The binder covers a surface of helices, strands and loops on an HTH arsR-type domain-containing protein from Bacillales, where hydrophobic patches lie among charged and polar side chains. It is an 81-residue minibinder that meets this surface with three helices and the loop following helix 1. All structures and binding changes described here are computational predictions, not observations.

Target sequence: MSYKIKMLYSPVYELLLSFSLFKRQTHLKYLDIGSQWKYDVEKLISKELLSKIKEKNDLHFEDLSVILIAQCPDKDSIQGFFKWIESLSIGEIYELISPFLSDKVTVPSNLESQRNQFVELLKEWNEQYFQTIDRECLKSLKDEAESTEKRLENESTEEVIRSVSRFVIESDEIKEVYLVPAIHFQPMSLVDQFKDTLFITYPTGKNVNGTERVLSEFKALSDERRINILRYIAETPSTFTSIVKEIGMAKGNIHHHLSVLRGARLLDIHLTNDKNTFYYRTHKNLSSEIKTNLDLLLQ

Starting binder: GKEAKLMKNLRTFVFGPFSAFSPYMLEFRKAYEEALEKAENEGKSISDEMRKLVEKFKDNDDPDVQYYLGMVRKELEEADQ

Predicted starting complex, target first:
């Protein structure tokens, strides 16, 4: 029933998030950063780095690195992280990650090569792209983490998590949750589970233009198909498959509509013991929050 | 043998921070885990189960699915050598 919750602020996490987003280049049209970001970054980075990122390299280490970032002793320093991760023996890396891996997951036999390749790419990405990011934006992540930590002192943990991330944790297998504010994936939230630990990435609210927020909400509601989805899932959380079956549209169209609704923050997503299934529900406070956002804009 | 090595390599995959965003990727993760369970618990060939997985998702438009499917294809090719 109960889990421990921790705020995690680290510019290294934002560095990783930006790298992973560019490498995969999915969902950009639903993000505040938009599809143009890909092309803008391609003009900034060298052709050599772009070529390295586009190679189909086995970068299992990238997926494990969130665990290491959470444990880095100098989490406020990107250079401190590089120095630290390079200083770790392969046995030390194994000891740090293995508690977060289920018994069925094995550590790659080429872990040293994967660590070295990951660090090389991440250093180049930092030098060519991430250092160009507005420092005020990065400062806002620390402020957001501090603000959320204060809320956790005075509000229910469930309501704070729903408020910032739109996730509702209903799993009884989770023992620890990290909340991580982030910029690059705004307005979306991400969830990742390592054994009994969740990492929930959520957008900061402080950099959002009030007009853009209201426009996003009303654009999302200005479609009969999305209204029908919201009506269907208003009372009972429902799976993607159930929504496809009930609404009767092609899976790709339902995925698009859910992505639009999710980007407008009009959905709650319930997380259960089945980590491979999302249960979508119309956001608990949808109407009151839209009214509040509009009232604030019209002041 | 080949099957044991392939199983060991496929067991190194964890799914990163973007993998839970797309419902297609969630379906892929479930199917991937089921393929591993069939090979381990029901004595099925892991290479056969992974080829079924590739066939099931080969035309899926989701870039995250295709990214991880490419990694599965690479492991299958290396196991055949």
């Amino acid at each position: 029933m109960s889990y421990k919750i921790k705020m995690l602020y680290s510019p290294v996490y934002e560095l990783l998030l930006s790298f992973s987003l560019f490498k995969r280049q999915t969902h950009l049209k639903y993000l505040d950063i938009g599809s143009q970001w890909k092309y803008d970054v391609e003009k900034l980075i060298s052709k050599e780095l772009l070529s390295k990122i586009k190679e189909k390299n086995d970068l299992h280490f990238e997926d494990l690195s969130v665990i290491l970032i959470a444990q880095c002793p100098d989490k406020d320093s990107i250079q401190g992280f590089f120095k630290w991760i390079e200083s770790l023996s392969i046995g030390e890396i194994y000891e740090l990650i293995s508690p977060f891996l289920s018994d069925k997951v094995t550590v790659p036999s080429n872990l040293e090569s994967q660590r070295n390749q990951f660090v090389e790419l991440l250093k180049e990405w930092n030098e060519q792209y991430f250092q160009t990011i507005d420092r005020e934006c990065l400062k806002s992540l620390k402020d957001e983490a501090e603000s959320t930590e204060k809320r956790l002192e005075n509000e229910s943990t469930e309501e704070v998590i729903r408020s910032v991330s739109r996730f509702v944790i209903e799993s009884d297998e989770i023992k620890e949750v990290y909340l991580v504010p982030a910029i690059h994936f705004q307005p979306m939230s991400l969830v990742d589970q390592f054994k009994d630990t969740l990492f929930i990435t959520y957008p900061t609210g402080k950099n959002v233009n009030g007009t853009e927020r209201v426009l996003s909400e009303f654009k999302a509601l200005s479609d009969e198909r999305r209204i029908n989805i919201l009506r269907y899932i208003a009372e009972t959380p429902s799976t993607f498959t159930s929504i496809v079956k009930e609404i009767g549209m092609a899976k790709g169209n339902i995925h698009h509509h859910l992505s639009v609704l999710r980007g407008a923050r009009l959905l709650d997503i319930h997380l259960t013991n089945d980590k491979n299934t999302f249960y979508y529900r119309t956001h608990k406070n949808l109407s009151s929050e839209i009214k509040t956002n509009l009232d604030l804009l019209l002041q | 043998g080949k099957e044991a090595k392939l199983m060991k390599n496929l067991r190194t995959f964890v799914f990163g921070p973007f993998s839970a965003f797309s419902p297609y990727m969630l379906e892929f993760r479930k199917a991937y885990e089921e393929a591993l369970e069939k090979a381990e618990n029901e004595g099925k060939s892991i290479s056969d189960e992974m080829r079924k997985l590739v066939e099931k998702f080969k035309d899926n438009d989701d870039p995250d699915v295709q990214y991880y499917l490419g990694m599965v294809r690479k492991e299958l090719e290396e196991a055949d050598q």

The first mutant combines F15M and R29F in the binder. F15, in the loop, only grazes target D63 and D192, while R29, in helix 2, hydrogen-bonds to target N276 and the K275 backbone. Predicted binding is much weaker, and the starting design stays. No reliable pose emerges. Phenylalanine cannot make arginine's hydrogen bonds, but either mutation could be responsible.

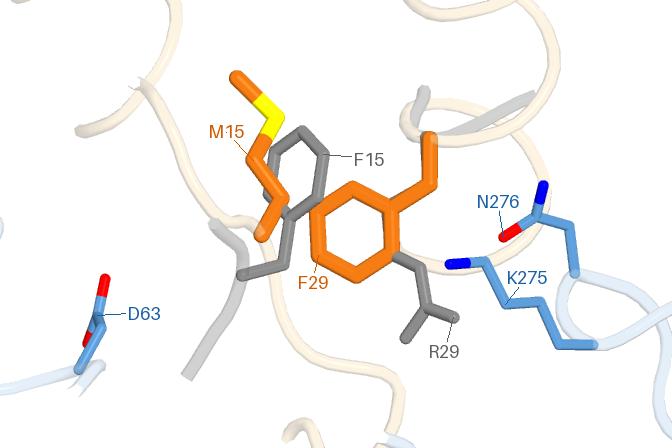
R29F and F15M, overlaid on the earlier pose near target D63, K275 and N276, with old side chains gray, new ones orange and target residues blue. Each close-up shows one of several predicted models, with close polar atoms joined by dashes; some don't hold up in repeat predictions, and the text doesn't count them.

P63R changes a helix 4 proline that brushes target R24 and T26. Predicted affinity is essentially unchanged, and the mutation is not kept. The arginine hydrogen-bonds to target Q25 and packs against T26, but nearby target K38 and the loss of neighboring hydrogen bonds may offset this.

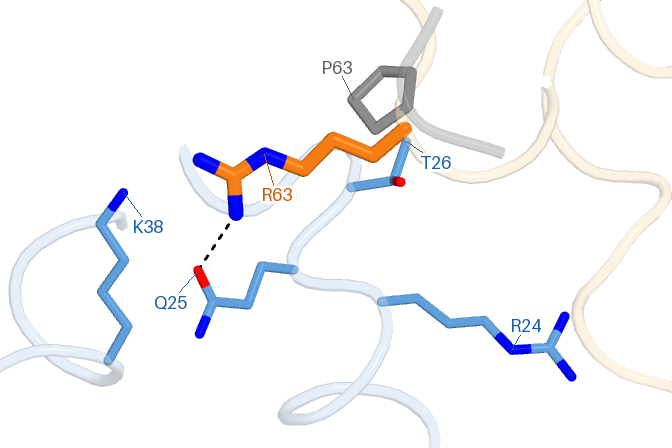
P63R with target R24, Q25, T26 and K38.

Next come R11D and E37Y. R11, in helix 1, lies against target K104 and T106 and shares a backbone hydrogen bond with T106; E37, in helix 2, forms a salt bridge with K104. This mutant is predicted to bind worse and is set aside. Neither replacement holds the target loop, suggesting that lost packing and charge pairing outweigh any attraction of aspartate to lysine.

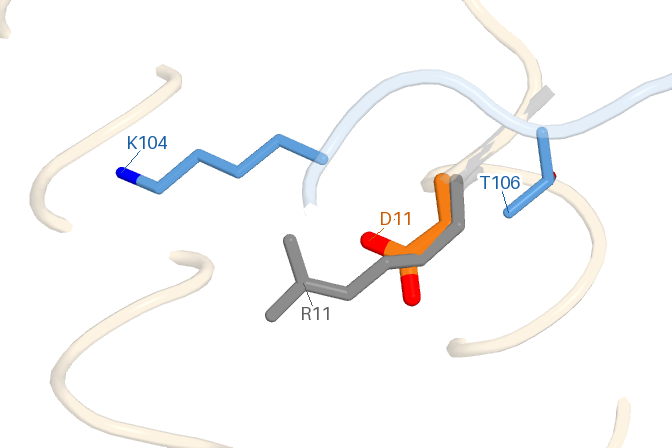
R11D with target K104 and T106.

T12H and V14W enlarge two nearby residues. T12, in helix 1, hydrogen-bonds to target H60 and touches P108, while loop residue V14 rests on target L64. Predicted affinity decreases, so both are dropped. The histidine still meets H60 and P108, and the tryptophan spreads onto target L101, V105 and F194. However, binder K8 and R11 lose their backbone hydrogen bonds to target T106, perhaps because the added bulk displaces helix 1.

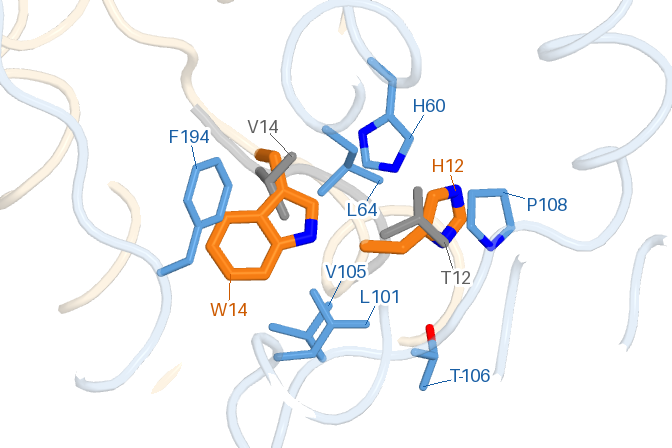
V14W and T12H with target H60, L64, L101, V105, T106, P108 and F194.

In helix 2, E27F is paired with K30Q. E27 forms a salt bridge with target K251, and K30 lies against target N276. The mutant is predicted to bind far worse and is discarded. Glutamine keeps the N276 contact, but phenylalanine hardly reaches the target, and binder E33 loses its salt bridge to target K275. Poorer charge pairing may contribute, though the two mutations cannot be separated.

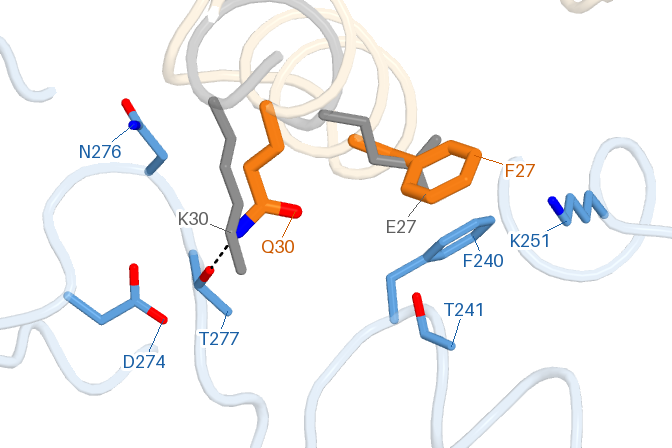
E27F and K30Q near target F240, K251 and N276.

F18E replaces a loop residue nestled among target L17, S20, L21, R24, F185 and L190. Predicted binding is weaker, and F18 stays. Glutamate forms a salt bridge with R24, but gives up the packing and approaches the like charge of target D63. This largely hydrophobic pocket probably suits a nonpolar occupant better.

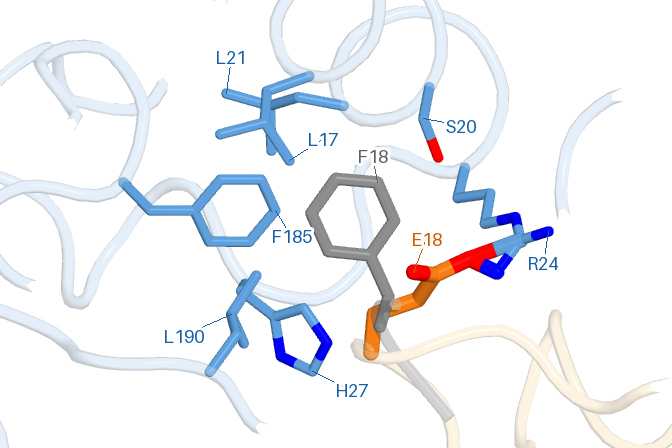
F18E with target L17, S20, L21, R24, F185 and L190.

Y67L alters a helix 4 tyrosine that packs against and hydrogen-bonds to target K23. Predicted affinity increases, making this the best design so far and the basis for the following mutants. Leucine settles against target R24, N57 and L59. Its compact, nonpolar side chain may fit there well enough to outweigh the lost hydrogen bond.

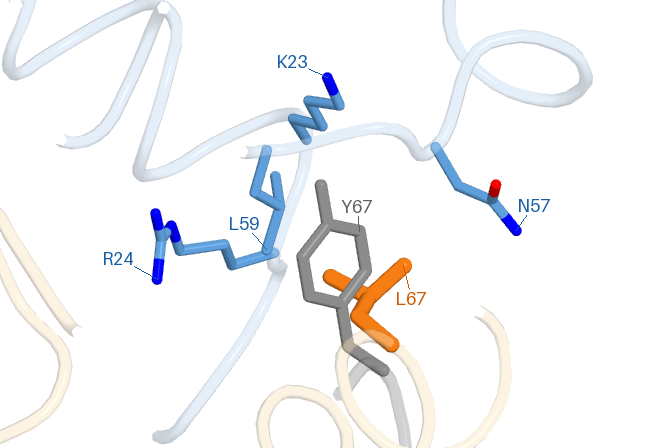
Y67L with target K23, R24, N57 and L59.

The next mutant carries F18L and E27S. F18 now contacts target L17, S20 and L190, and E27 still pairs with target K251. Predicted binding is about the same, and neither mutation is retained. Leucine packs against target S20, L21, F185 and L190 and bonds to H27 through its backbone, while serine makes no lasting contact. The pocket apparently accepts another hydrophobic residue, and the K251 salt bridge is either dispensable or compensated for here.

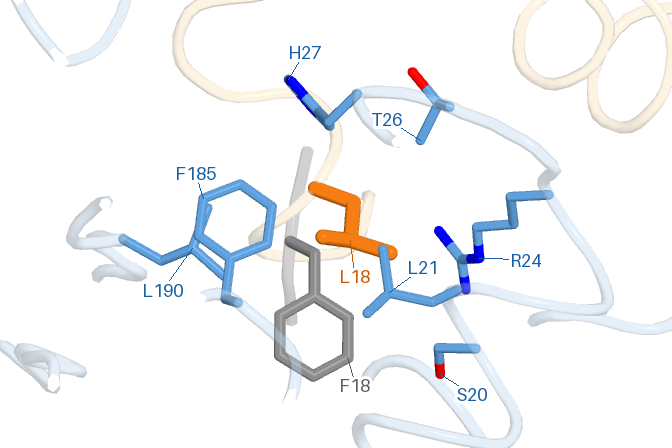
F18L with target S20, L21, H27, F185 and L190.

Y68M changes the helix 4 tyrosine that rests on target L59 and hydrogen-bonds to D63. Predicted affinity falls sharply, so Y68 remains. Methionine finds no stable contact, and binder L67 loses touch with target R24. Tyrosine probably suits this spot by offering a ring to the leucine and a hydroxyl to the aspartate.

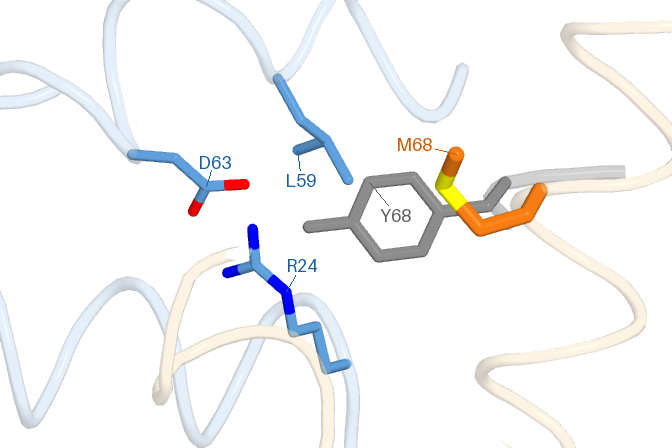
Y68M with target R24, L59 and D63.

N41K affects a helix 2 residue with no persistent target contact. The mutant is predicted to bind about as well as the best design so far and is not adopted. Lysine brings a positive charge toward target K104, but repulsion at this exposed edge is presumably small.

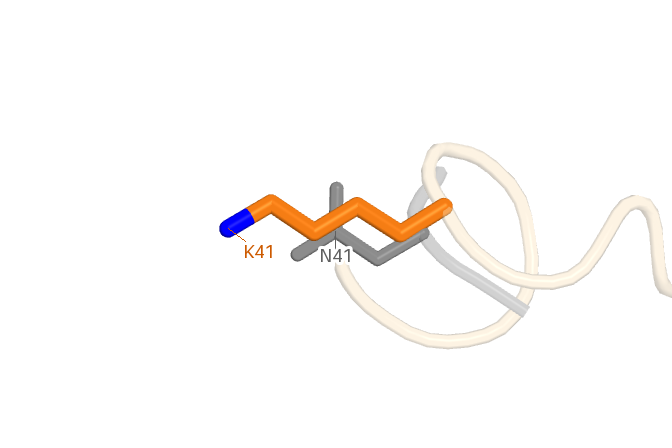
N41K, with no target residue close enough to be drawn.

P17F replaces a loop proline that touches target D63. Predicted affinity hardly moves, and the proline stays. The ring reaches target Y13, L16, L17 and S20, and the backbone hydrogen-bonds to D192. Binder A20 loses contact with target F278, but the contacts do not clearly explain why the added packing brings no benefit.

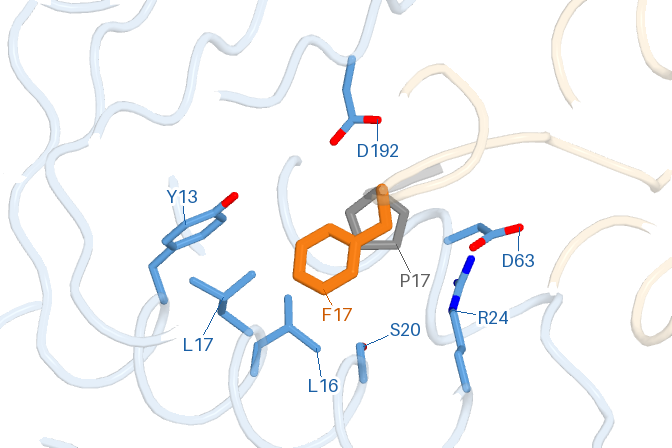
P17F with target Y13, L16, L17, S20, D63 and D192.

T12S removes a methyl group from the residue that hydrogen-bonds to target H60 and lies against T106 and P108. Predicted binding is little changed, and the mutation is left behind. Serine keeps the H60 bond and P108 contact and adds a backbone bond to T106, so a small hydroxyl-bearing side chain seems sufficient.

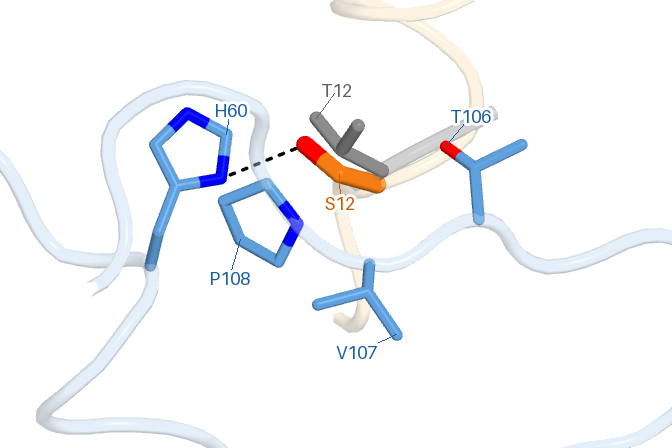
T12S with target H60, T106, V107 and P108.

F15N changes the loop phenylalanine, which only skims target D63. This mutant is predicted to bind much worse and is rejected. Asparagine makes only glancing contacts, while binder V14 loses target F194 and binder A20 loses target F278. Direct contacts at position 15 do not explain the drop; the ring may instead support the shape of the binder's loop.

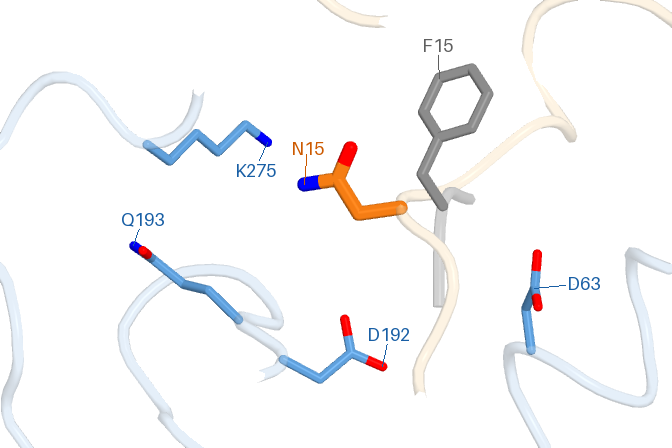
F15N with target D63, D192, Q193 and K275.

E33L and M71R come together. E33, in helix 2, forms a salt bridge with target K275 and a hydrogen bond with N276; M71, in helix 4, packs against target L59 and H60. Predicted affinity decreases, and neither is kept. Leucine only brushes N276, while arginine hydrogen-bonds to H60 but leaves L59. Losing either the polar bonds or the hydrophobic contact could account for the result.

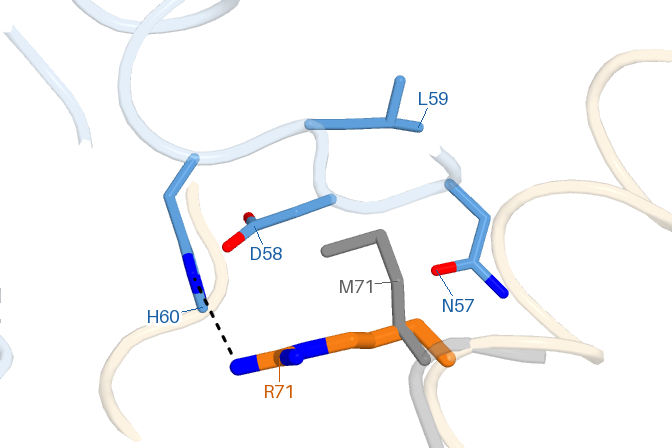
M71R with target N57, D58, L59 and H60.

F15V puts a smaller hydrophobic residue in place of the ring beside target D63. Predicted binding is weaker, so F15 stays. Valine has no lasting target contact. It does less harm than asparagine, consistent with a structural role that depends on both size and hydrophobicity.

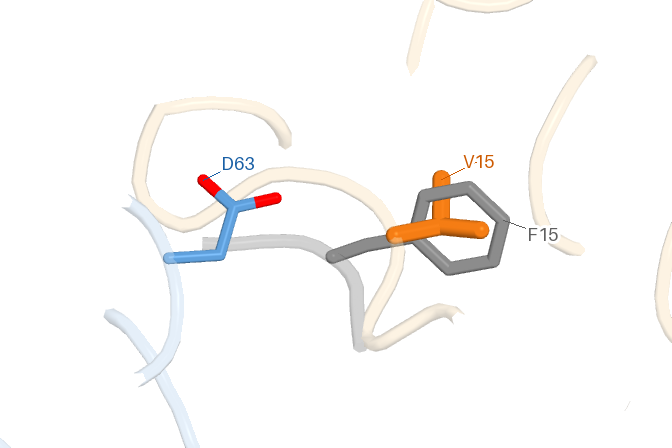
F15V with target D63.

P17I is combined with D64T. P17 touches target D63, and D64, in helix 4, packs against and forms a salt bridge with target R24. The mutant is predicted to bind better, and both mutations are carried forward. Isoleucine lies against target L16, L17 and S20, with a backbone hydrogen bond to R24, while threonine hydrogen-bonds to target T26. Isoleucine may suit this patch, but phenylalanine reached it without benefit, and the gain cannot be assigned to either mutation alone.

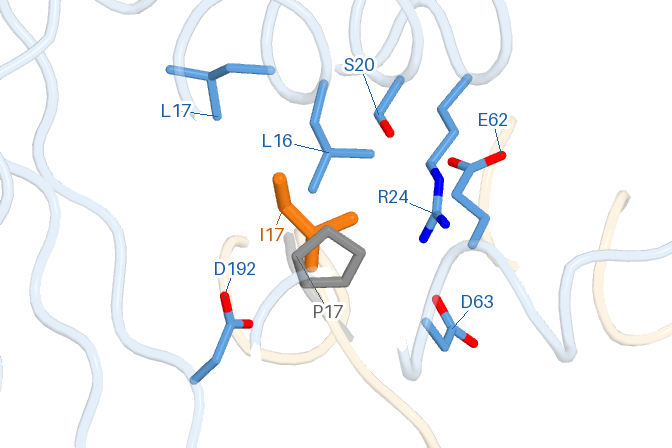
P17I with target L16, L17, S20, R24 and D63.

The best design overall therefore carries P17I, D64T and Y67L. It is predicted to bind far better than the starting design, and its interface is modelled with confidence.

Final binder: GKEAKLMKNLRTFVFGIFSAFSPYMLEFRKAYEEALEKAENEGKSISDEMRKLVEKFKDNDDPTVQLYLGMVRKELEEADQ

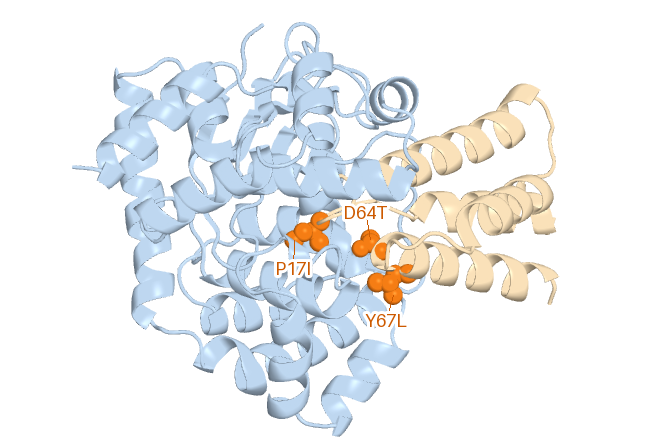
The final complex, with the target pale blue, the binder pale orange and the side chains that differ from the start as orange spheres.

Against this target, the predictions favor a hydrophobic binder loop: phenylalanine or leucine at 18 for the pocket around target L21, F185 and L190, and phenylalanine at 15 despite its scant contact. F21, never varied, adds packing against target M188 and L190. In helix 4, they favor leucine at 67 and tyrosine at 68, facing target L59 and D63. Isoleucine at 17 and threonine at 64 are favored as a pair.

Around this center, position 12 suits a small hydroxyl side chain for target H60. Evidence from paired mutations supports, less firmly, keeping R11 against target T106, M71 against target L59, and polar R29 and E33 facing target K275 and N276. The predictions argue against a negative charge at 18, added bulk at 12 and 14 together, and giving up the aromatic rings at 15 or 68.